# Antibody recognition of a PqqD family protein

The target was a PqqD family protein from an unclassified Rathayibacter: MTTVDPGALDHAVWARSDQLAFVEDDTEAVLLDLLSPFPVPLVLKGTAHAIWRRLEHPSTTVEILAGLADEYGVPREVLEEDVLSFLLQLSTADVVHRLPSR

The starting antibody Fv had these heavy (HC) and light (LC) chains, each numbered sequentially: VH: EVQLVQSGAEVKKPGASVKVSCKASGYTFTDYLISWVRQAPGQRLEWMGYIYPGNGITKYNEKFTGRVTITRDTSASTAYMELSSLRSEDTAVYYCARNLGELLFKPIIILAYWGQGTLVTVSS VL: DIQMTQSPSSLSASVGDRVTITCRASQDIDYALNWYQQKPGKAPKLLLYYFFKRQSGVPSRFSGSGSGTDYTLTISSLQPEDFATYFCQQSKSLPTTFGGGTKVEIK

Predicted complex (target, then binder):
């Protein structure tokens, strides 16, 4: 039985796509999809960049939220729904992948 | 405030073409995908295609390939959908809709803002 | 193309009822499932995206659940303004496709 609870994805592990080329500084990352016949660069700034940086190594949703909450000085609950929905969107766009559990 | 205002209803004969306009306001026109979606009476919604107004790149549902053309005029903040070789089964309400978020690598079609719809009636 | 099967096609309910609408995809859509509300003569309105996330201005009585191929929209306590037709849509792959709709009517 599937519940309404997005917390069911708390332990999902997220990793950067290995299909991407990127360059990065302290404020932004510029990504390019190497498999696209019509590549359009994606510029990640602000919170999107912060999420990207926290995926230098594969990380769970909870770990990403904890790191962002500490960085921005806000409770995890404030970020929870927006971050999860954004990770899911990035996964559909092949920017990140959700790894199999175990 | 995001608004999409469409051109008025059209009555066409089989074999003709129709061009529907969609004027956008309240946001940066070039930054968001605009999709065209139709709904025949009592039927489900059908996605026809999108345009990214920033560079004019389009993608069409293969169901309509060869008959649909989506364009834009960035100076007028207006998108257009033209459907050719009309048949009676093309009678539908045609909607333009703006995507929720800015473009990612792969378009993720989530239709957050809708025009009021344009009824196109195809009859002999 | 990914086909979306929605059930029931219609239902009758009273104000205050809990309403559940289901949507099944022909293949795994990995949470890329959106819900729309449409009233007669009006354009659809986005309710939920990525199965659970409410669009701005959508009341909390609307909630979503599901995974894989099976997704559910729940209205916890039906209100008079909620009598409408509801559509699901998958945004996993192009062409994006819609369910056939569920008409929610006054009992």
């Amino acid at each position: 039985m599937t519940t309404v609870d997005p917390g069911a994805l708390d332990h999902a592990v997220w990793a950067r796509s290995d299909q991407l080329a990127f360059v990065e500084d302290d404020t932004e990352a510029v990504l390019l999809d190497l498999l696209s016949p019509f590549p359009v660069p994606l510029v990640l700034k602000g919170t999107a960049h912060a999420i990207w940086r926290r995926l230098e190594h594969p990380s769970t949703t909870v770990e990403i939220l904890a790191g962002l909450a500490d960085e921005y000085g806000v409770p995890r609950e404030v970020l929870e729904e927006d971050v999860l929905s954004f990770l899911l969107q990035l996964s559909t766009a092949d920017v990140v992948h959700r790894l199999p559990s175990r | 405030e995001v608004q999409l205002v469409q051109s008025g209803a059209e009555v066409k004969k089989p074999g003709a073409s129709v061009k529907v306009s969609c004027k956008a306001s309240g946001y940066t026109f070039t930054d968001y995908l605009i999709s065209w979606v139709r709904q025949a009476p009592g039927q489900r919604l059908e996605w026809m295609g999108y345009i990214y107004p920033g560079n004019g790149i389009t993608k069409y549902n293969e169901k309509f390939t060869g008959r649909v053309t989506i364009t834009r005029d960035t100076s007028a903040s207006t998108a257009y959908m033209e459907l050719s070789s009309l048949r009676s089964e093309d009678t539908a309400v045609y909607y333009c809709a703006r995507n929720l978020g800015e473009l990612l690598f792969k378009p993720i079609i989530i239709l957050a803002y809708w025009g009021q719809g344009t009824l196109v009636t195809v009859s002999s | 193309d990914i086909q979306m099967t929605q059930s029931p096609s219609s239902l009758s309910a009273s104000v205050g009822d809990r309403v559940t609408i289901t949507c099944r995809a022909s293949q795994d859509i990995d949470y890329a499932l959106n819900w729309y509300q449409q009233k007669p003569g009006k354009a659809p309105k986005l309710l939920l995206y990525y199965f659970f996330k409410r669009q701005s201005g959508v009341p909390s009585r609307f909630s979503g659940s599901g995974s894989g191929t099976d997704y559910t929209l729940t209205i916890s306590s039906l209100q008079p303004e909620d009598f409408a037709t509801y559509f699901c849509q998958q945004s996993k792959s192009l062409p994006t496709t819609f369910g056939g709709g569920t008409k929610v009517e006054i009992k």

All structures and binding outcomes here were computed, not measured.

## Light-chain aromatics and the HC loop

The first mutant paired LC Phe52Asp with LC Lys92Thr. Phe52 had packed against target Pro6, Glu81, Leu84 and Ser85, while Lys92 only grazed target Thr92. Predicted affinity decreased sharply from the baseline, the best design so far. No reliable pose emerged, perhaps because aspartate removed nonpolar surface and put negative charge near Glu81.

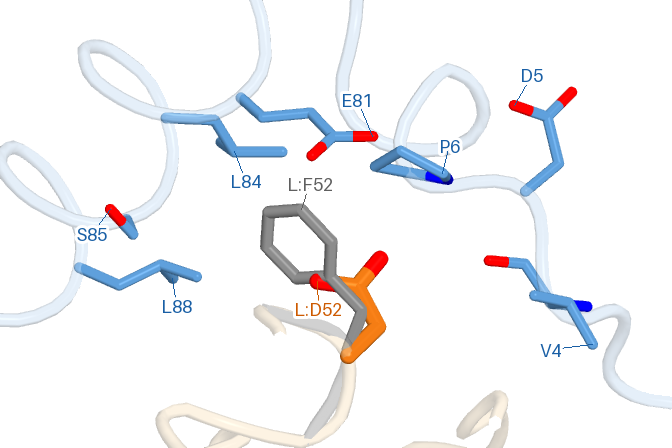
LC Phe52Asp laid onto the baseline pose near target Pro6, Glu81 and Leu84, with the old side chain gray, the new orange and target residues blue. Dashes in these pictures mark polar contacts in a single prediction; a bond that most other predictions lack is treated as absent in the text.

LC Tyr31Arg and Tyr50Glu replaced one ring lying against target Leu9, Leu88 and Arg98, and another that met Leu88 and Gln89 and hydrogen-bonded to Thr92. The pair was predicted to impair binding severely. The complex could not be modelled confidently; charges probably suited this leucine patch poorly.

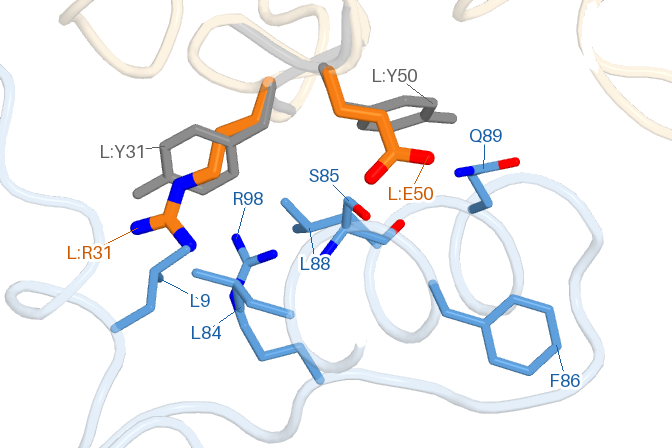
LC Tyr31Arg and Tyr50Glu laid onto the baseline pose around target Leu9, Leu88 and Arg98.

HC Leu104Ile and Phe105Val altered the third heavy-chain binding loop, CDR-H3. Leu104 had touched target Leu42, Gln89 and Ala93, and Phe105 a broad patch including Leu20, Leu31, Leu32 and Val95. Predicted affinity was essentially unchanged, and the baseline stayed. Ile104 made no steady contact, Val105 kept only Asp33 and Leu42, and HC Tyr52 gained target Val40. The contacts did not readily explain this tolerance.

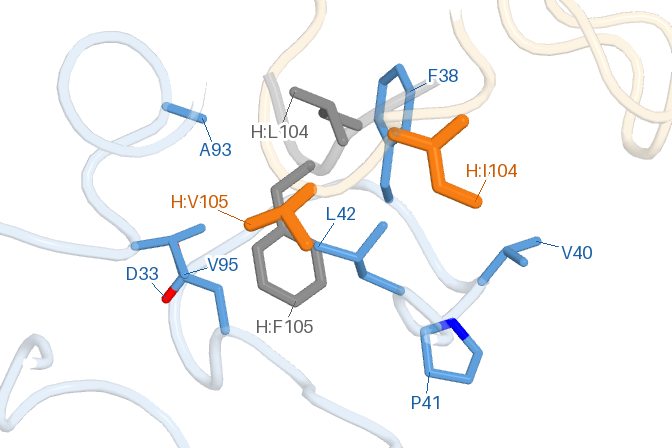
HC Leu104Ile and Phe105Val near target Asp33, Leu42 and Ala93.

LC Tyr49Lys changed a framework residue that brushed target Ser85 and Gln89, while LC Tyr50Gly removed the ring bonded to target Thr92. The mutant was far inferior by the score. Its placement was uncertain, plausibly because glycine supplied neither packing nor that hydrogen bond, though lysine may have contributed.

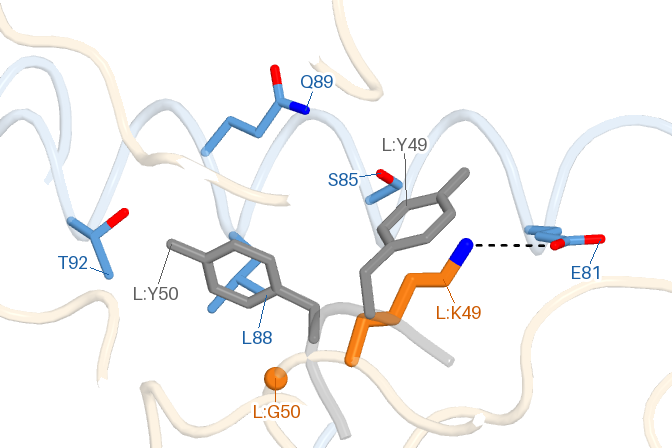
LC Tyr49Lys and Tyr50Gly beside target Ser85, Gln89 and Thr92.

## The helix face and the hydrophobic strands

HC Gly101Arg added a side chain where there had been no steady contact, and LC Tyr49Phe removed a hydroxyl near target Ser85 and Gln89. Predicted affinity increased, making this the baseline. Arg101 reached target Phe86 and Gln89, HC Tyr50 gained target Phe38, and Phe49 remained peripheral. Arginine's long reach offered a likely, though unisolated, explanation.

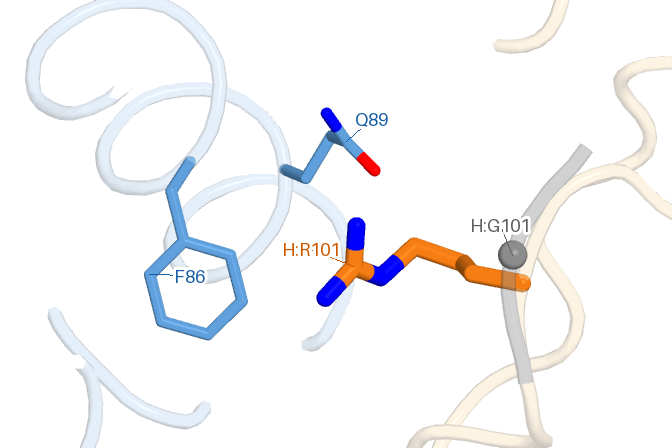
HC Gly101Arg with target Phe86 and Gln89.

HC Tyr50Lys replaced that ring on target Phe38, and HC Phe105Trp enlarged the one on the Leu20 and Leu31 patch. Together they were predicted to impair binding. Trp105 kept most contacts and hydrogen-bonded to the target Ala93 backbone, but neither Lys50 nor HC Ile57 held Phe38. Those losses may have outweighed the new bond.

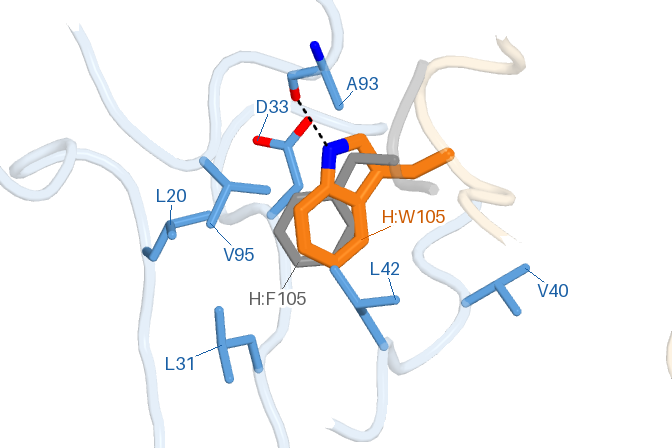
HC Phe105Trp among target Leu20, Leu31, Leu42 and Ala93.

HC Leu104Gly and LC Phe52Ile changed residues resting, respectively, on target Leu42 and Ala93 and on Glu81, Leu84 and Ser85. The result was inferior by the score. Gly104 merely skimmed Phe38, and Ile52 retained only Glu81. Thinner packing at both sites probably outweighed contacts gained nearby.

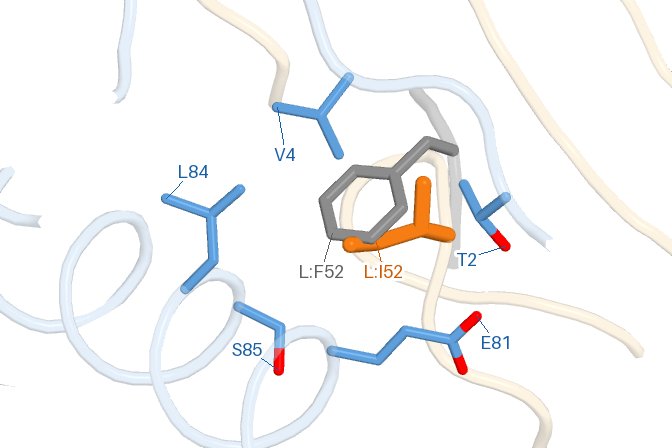
LC Phe52Ile near target Glu81, Leu84 and Ser85.

HC Ile108Leu reshaped a side chain on target Gln89 and Thr92, and LC Tyr31Gly removed the ring on Leu9 and Leu88. Predicted affinity decreased greatly. No dependable pose was found; uncovering the target leucines seemed the likelier cause, although the mutations were not separated.

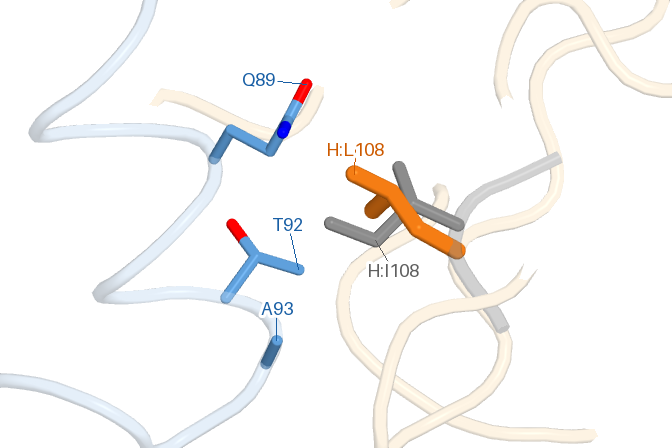
HC Ile108Leu beside target Gln89, Thr92 and Ala93.

HC Phe105Leu and LC Tyr31Phe revisited the residues on the target's Leu20 and Leu31 patch and on Leu9 and Leu88. This combination was predicted to improve binding and became the baseline. Leu105 packed against Leu20, Leu31, Leu32 and Leu42, while Phe31 held both its leucines and reached Arg98. Both replacements stayed nonpolar, which probably suited these surfaces.

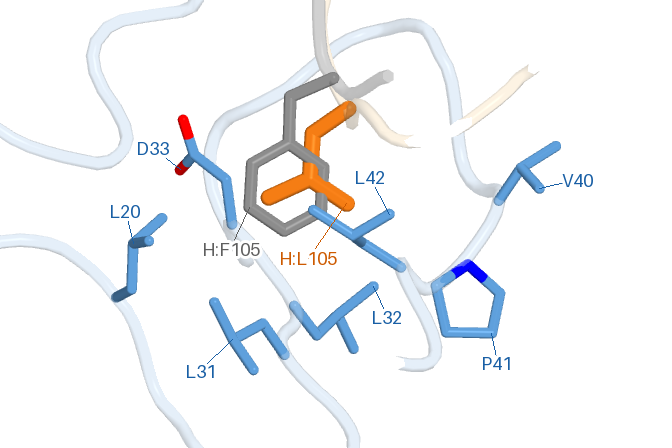
HC Phe105Leu against target Leu20, Leu31, Leu32 and Leu42.

## Asp94 and the target's N-terminus

HC Lys106His replaced a residue that touched target Ala93 and formed a salt bridge with Asp94. The accompanying LC Phe51Tyr added a hydroxyl to a ring on target Asp5, Pro6 and Leu88. The mutant proved much inferior by the score. His106 stayed in contact without the bridge, and Tyr51 only brushed Leu88. Hydrogen bonds from LC Tyr50 to target Thr92 and LC Gly66 to target Val4 also vanished, suggesting a wider shift.

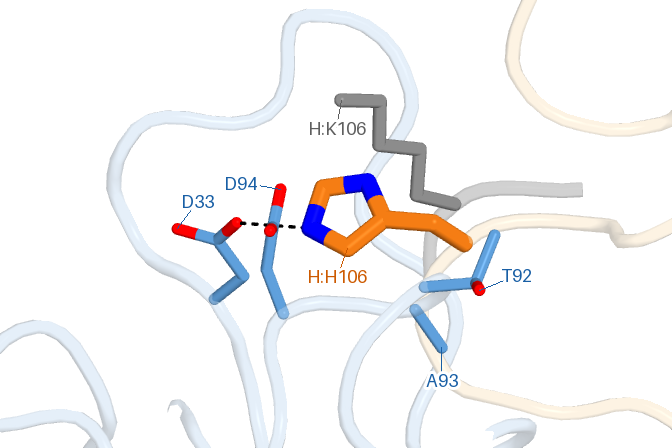
HC Lys106His near target Ala93 and Asp94.

LC Phe51Tyr was next paired with HC Pro107Ser, at a proline lying on target Phe38. Again, predicted affinity decreased steeply. The pose was unresolved. Serine may have loosened the loop, but the shared mutation cast suspicion on Tyr51.

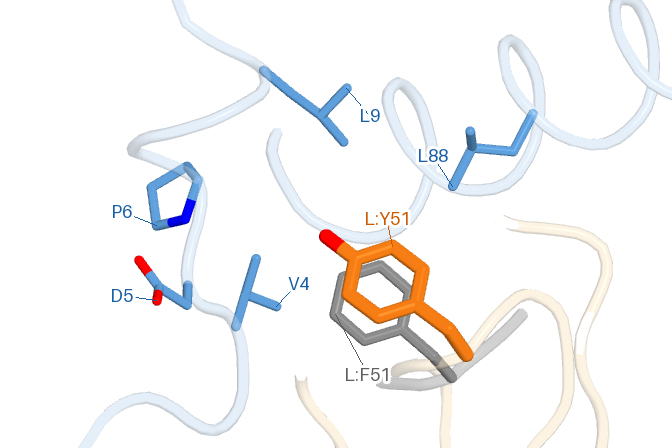
LC Phe51Tyr near target Asp5, Pro6 and Leu88.

## The acidic helix end and its neighbors

HC Ile108Val shortened the residue on target Gln89 and Thr92. Alongside it, LC Lys53His replaced a lysine that touched Ser85 and formed salt bridges with Glu81 and Asp82. The mutant was superior by the score and became the baseline. His53 packed against those residues and hydrogen-bonded to Asp82 and Ser85. Val108 met Thr92 and Ala93, while HC Arg101 and Ile110 gained packing on Gln89. A closer fit may have compensated for the lost bridges.

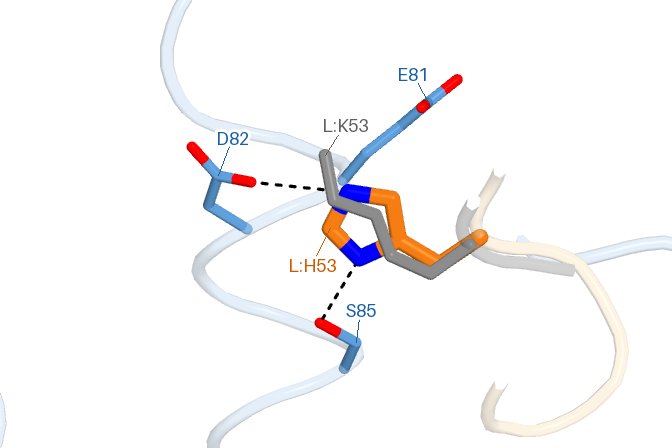
LC Lys53His with target Glu81, Asp82 and Ser85.

LC Tyr50His and Phe52Thr changed the rings covering target Leu88 and Gln89, and Pro6 and Leu84. They were predicted to impair binding heavily. No convincing arrangement emerged, consistent with a need for large aromatic surfaces here.

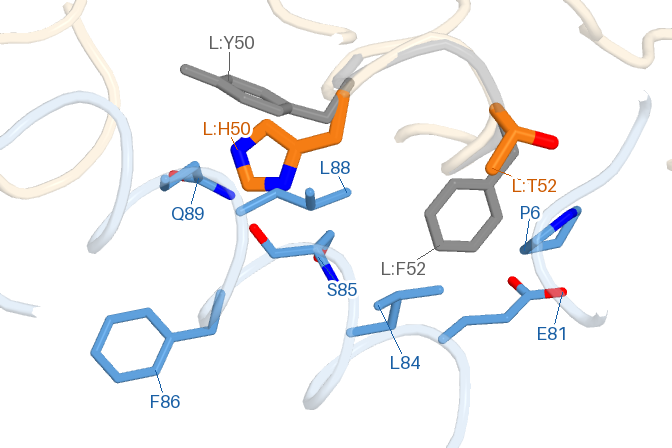
LC Tyr50His and Phe52Thr laid onto the baseline pose near target Pro6, Leu84 and Leu88.

HC Tyr50Trp enlarged a residue now only skimming target Phe38, and HC Leu103Met replaced one packed on Phe38 and Val40. Predicted affinity held about level, leaving the baseline in place. Trp50 made no steady contact, Met103 grazed Leu42, and HC Arg101 lost packing on Gln89. These contacts were apparently dispensable in this combination.

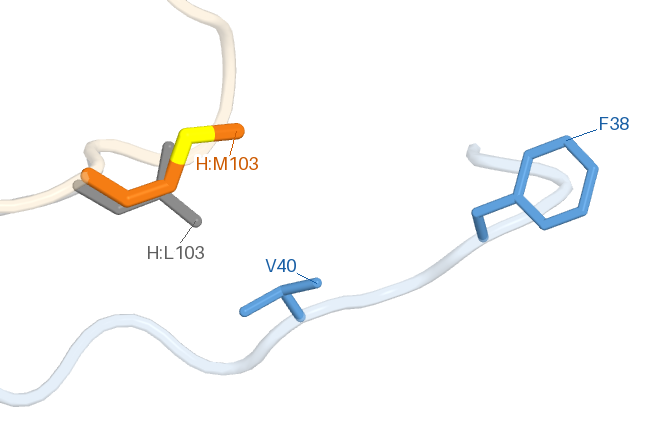
HC Leu103Met near target Phe38 and Val40.

HC Arg101Asp reversed the charge beside target Phe86 and Gln89, while LC His53Asn changed the partner of Glu81, Asp82 and Ser85. Predicted affinity decreased markedly. Asp101 scarcely reached Gln89, Asn53 kept only Ser85, and HC Leu104 and Lys106 lost packing on target Leu90 and Asp94. Both replacements were probably too small to span their sites.

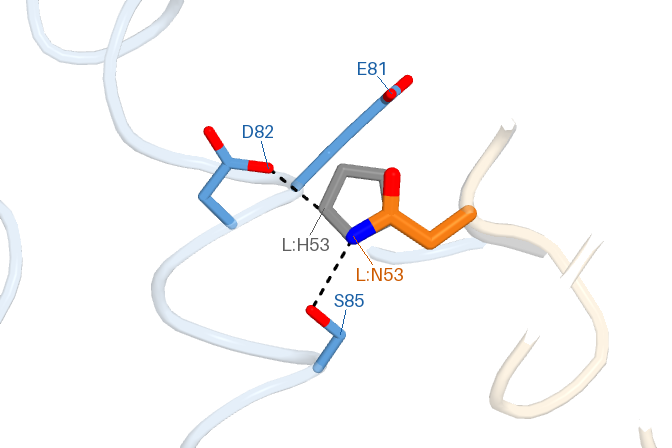
LC His53Asn beside target Glu81, Asp82 and Ser85.

HC Leu104Lys introduced charge at a residue against target Leu42, Gln89, Leu90 and Ala93. LC Phe49Tyr restored the original ring bordering Ser85 and Gln89. By the score, the mutant was far inferior. Lys104 retained only Leu42, Tyr49 just brushed Ser85, and neighboring contacts rearranged. Charge in a largely nonpolar site was the likelier problem.

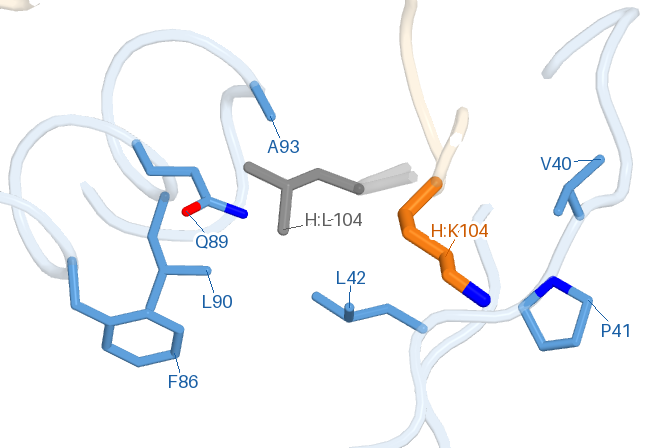
HC Leu104Lys among target Leu42, Gln89, Leu90 and Ala93.

## The assembled interface

The best design carried HC Gly101Arg, Phe105Leu and Ile108Val with LC Tyr31Phe, Tyr49Phe and Lys53His. It had a confidently modelled interface and was far superior to the start by the score.

Its sequences were: VH: EVQLVQSGAEVKKPGASVKVSCKASGYTFTDYLISWVRQAPGQRLEWMGYIYPGNGITKYNEKFTGRVTITRDTSASTAYMELSSLRSEDTAVYYCARNLRELLLKPVIILAYWGQGTLVTVSS VL: DIQMTQSPSSLSASVGDRVTITCRASQDIDFALNWYQQKPGKAPKLLLFYFFHRQSGVPSRFSGSGSGTDYTLTISSLQPEDFATYFCQQSKSLPTTFGGGTKVEIK

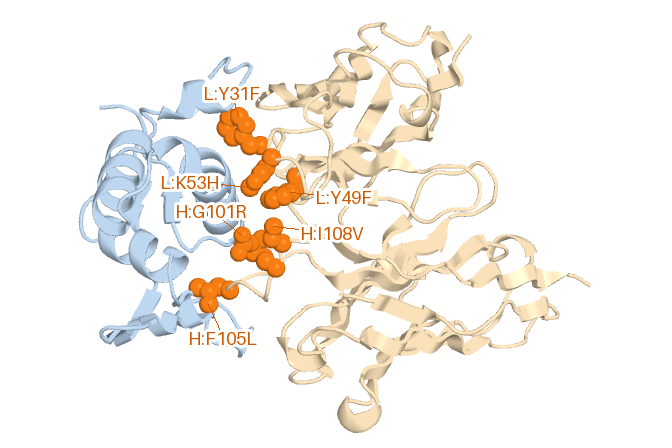
The final complex, with the target pale blue, the antibody pale orange and side chains differing from the start as orange spheres.

Because mutations came in pairs, individual preferences remained inferences. The predictions favored aromatic cover for target Pro6, Leu9, Leu84 and Leu88, supplied by LC Phe31, Tyr50, Phe51 and Phe52, with Tyr50 also bonding to target Thr92. They favored nonpolar residues at HC 104 and 105, best represented by leucines, against target Leu20, Leu31, Leu42 and Leu90, and a compact valine at HC 108.

Around these patches, the favored partners were HC Arg101 for target Phe86 and Gln89, HC Lys106 for Asp94, and LC His53 for Asp82 and Ser85. LC Asp30, never varied, paired with target Arg98. The predictions argued against shrinking or charging the LC rings at 31, 50 and 52, adding a hydroxyl at LC 51, placing glycine or lysine at HC 104, and giving up the Asp94 salt bridge.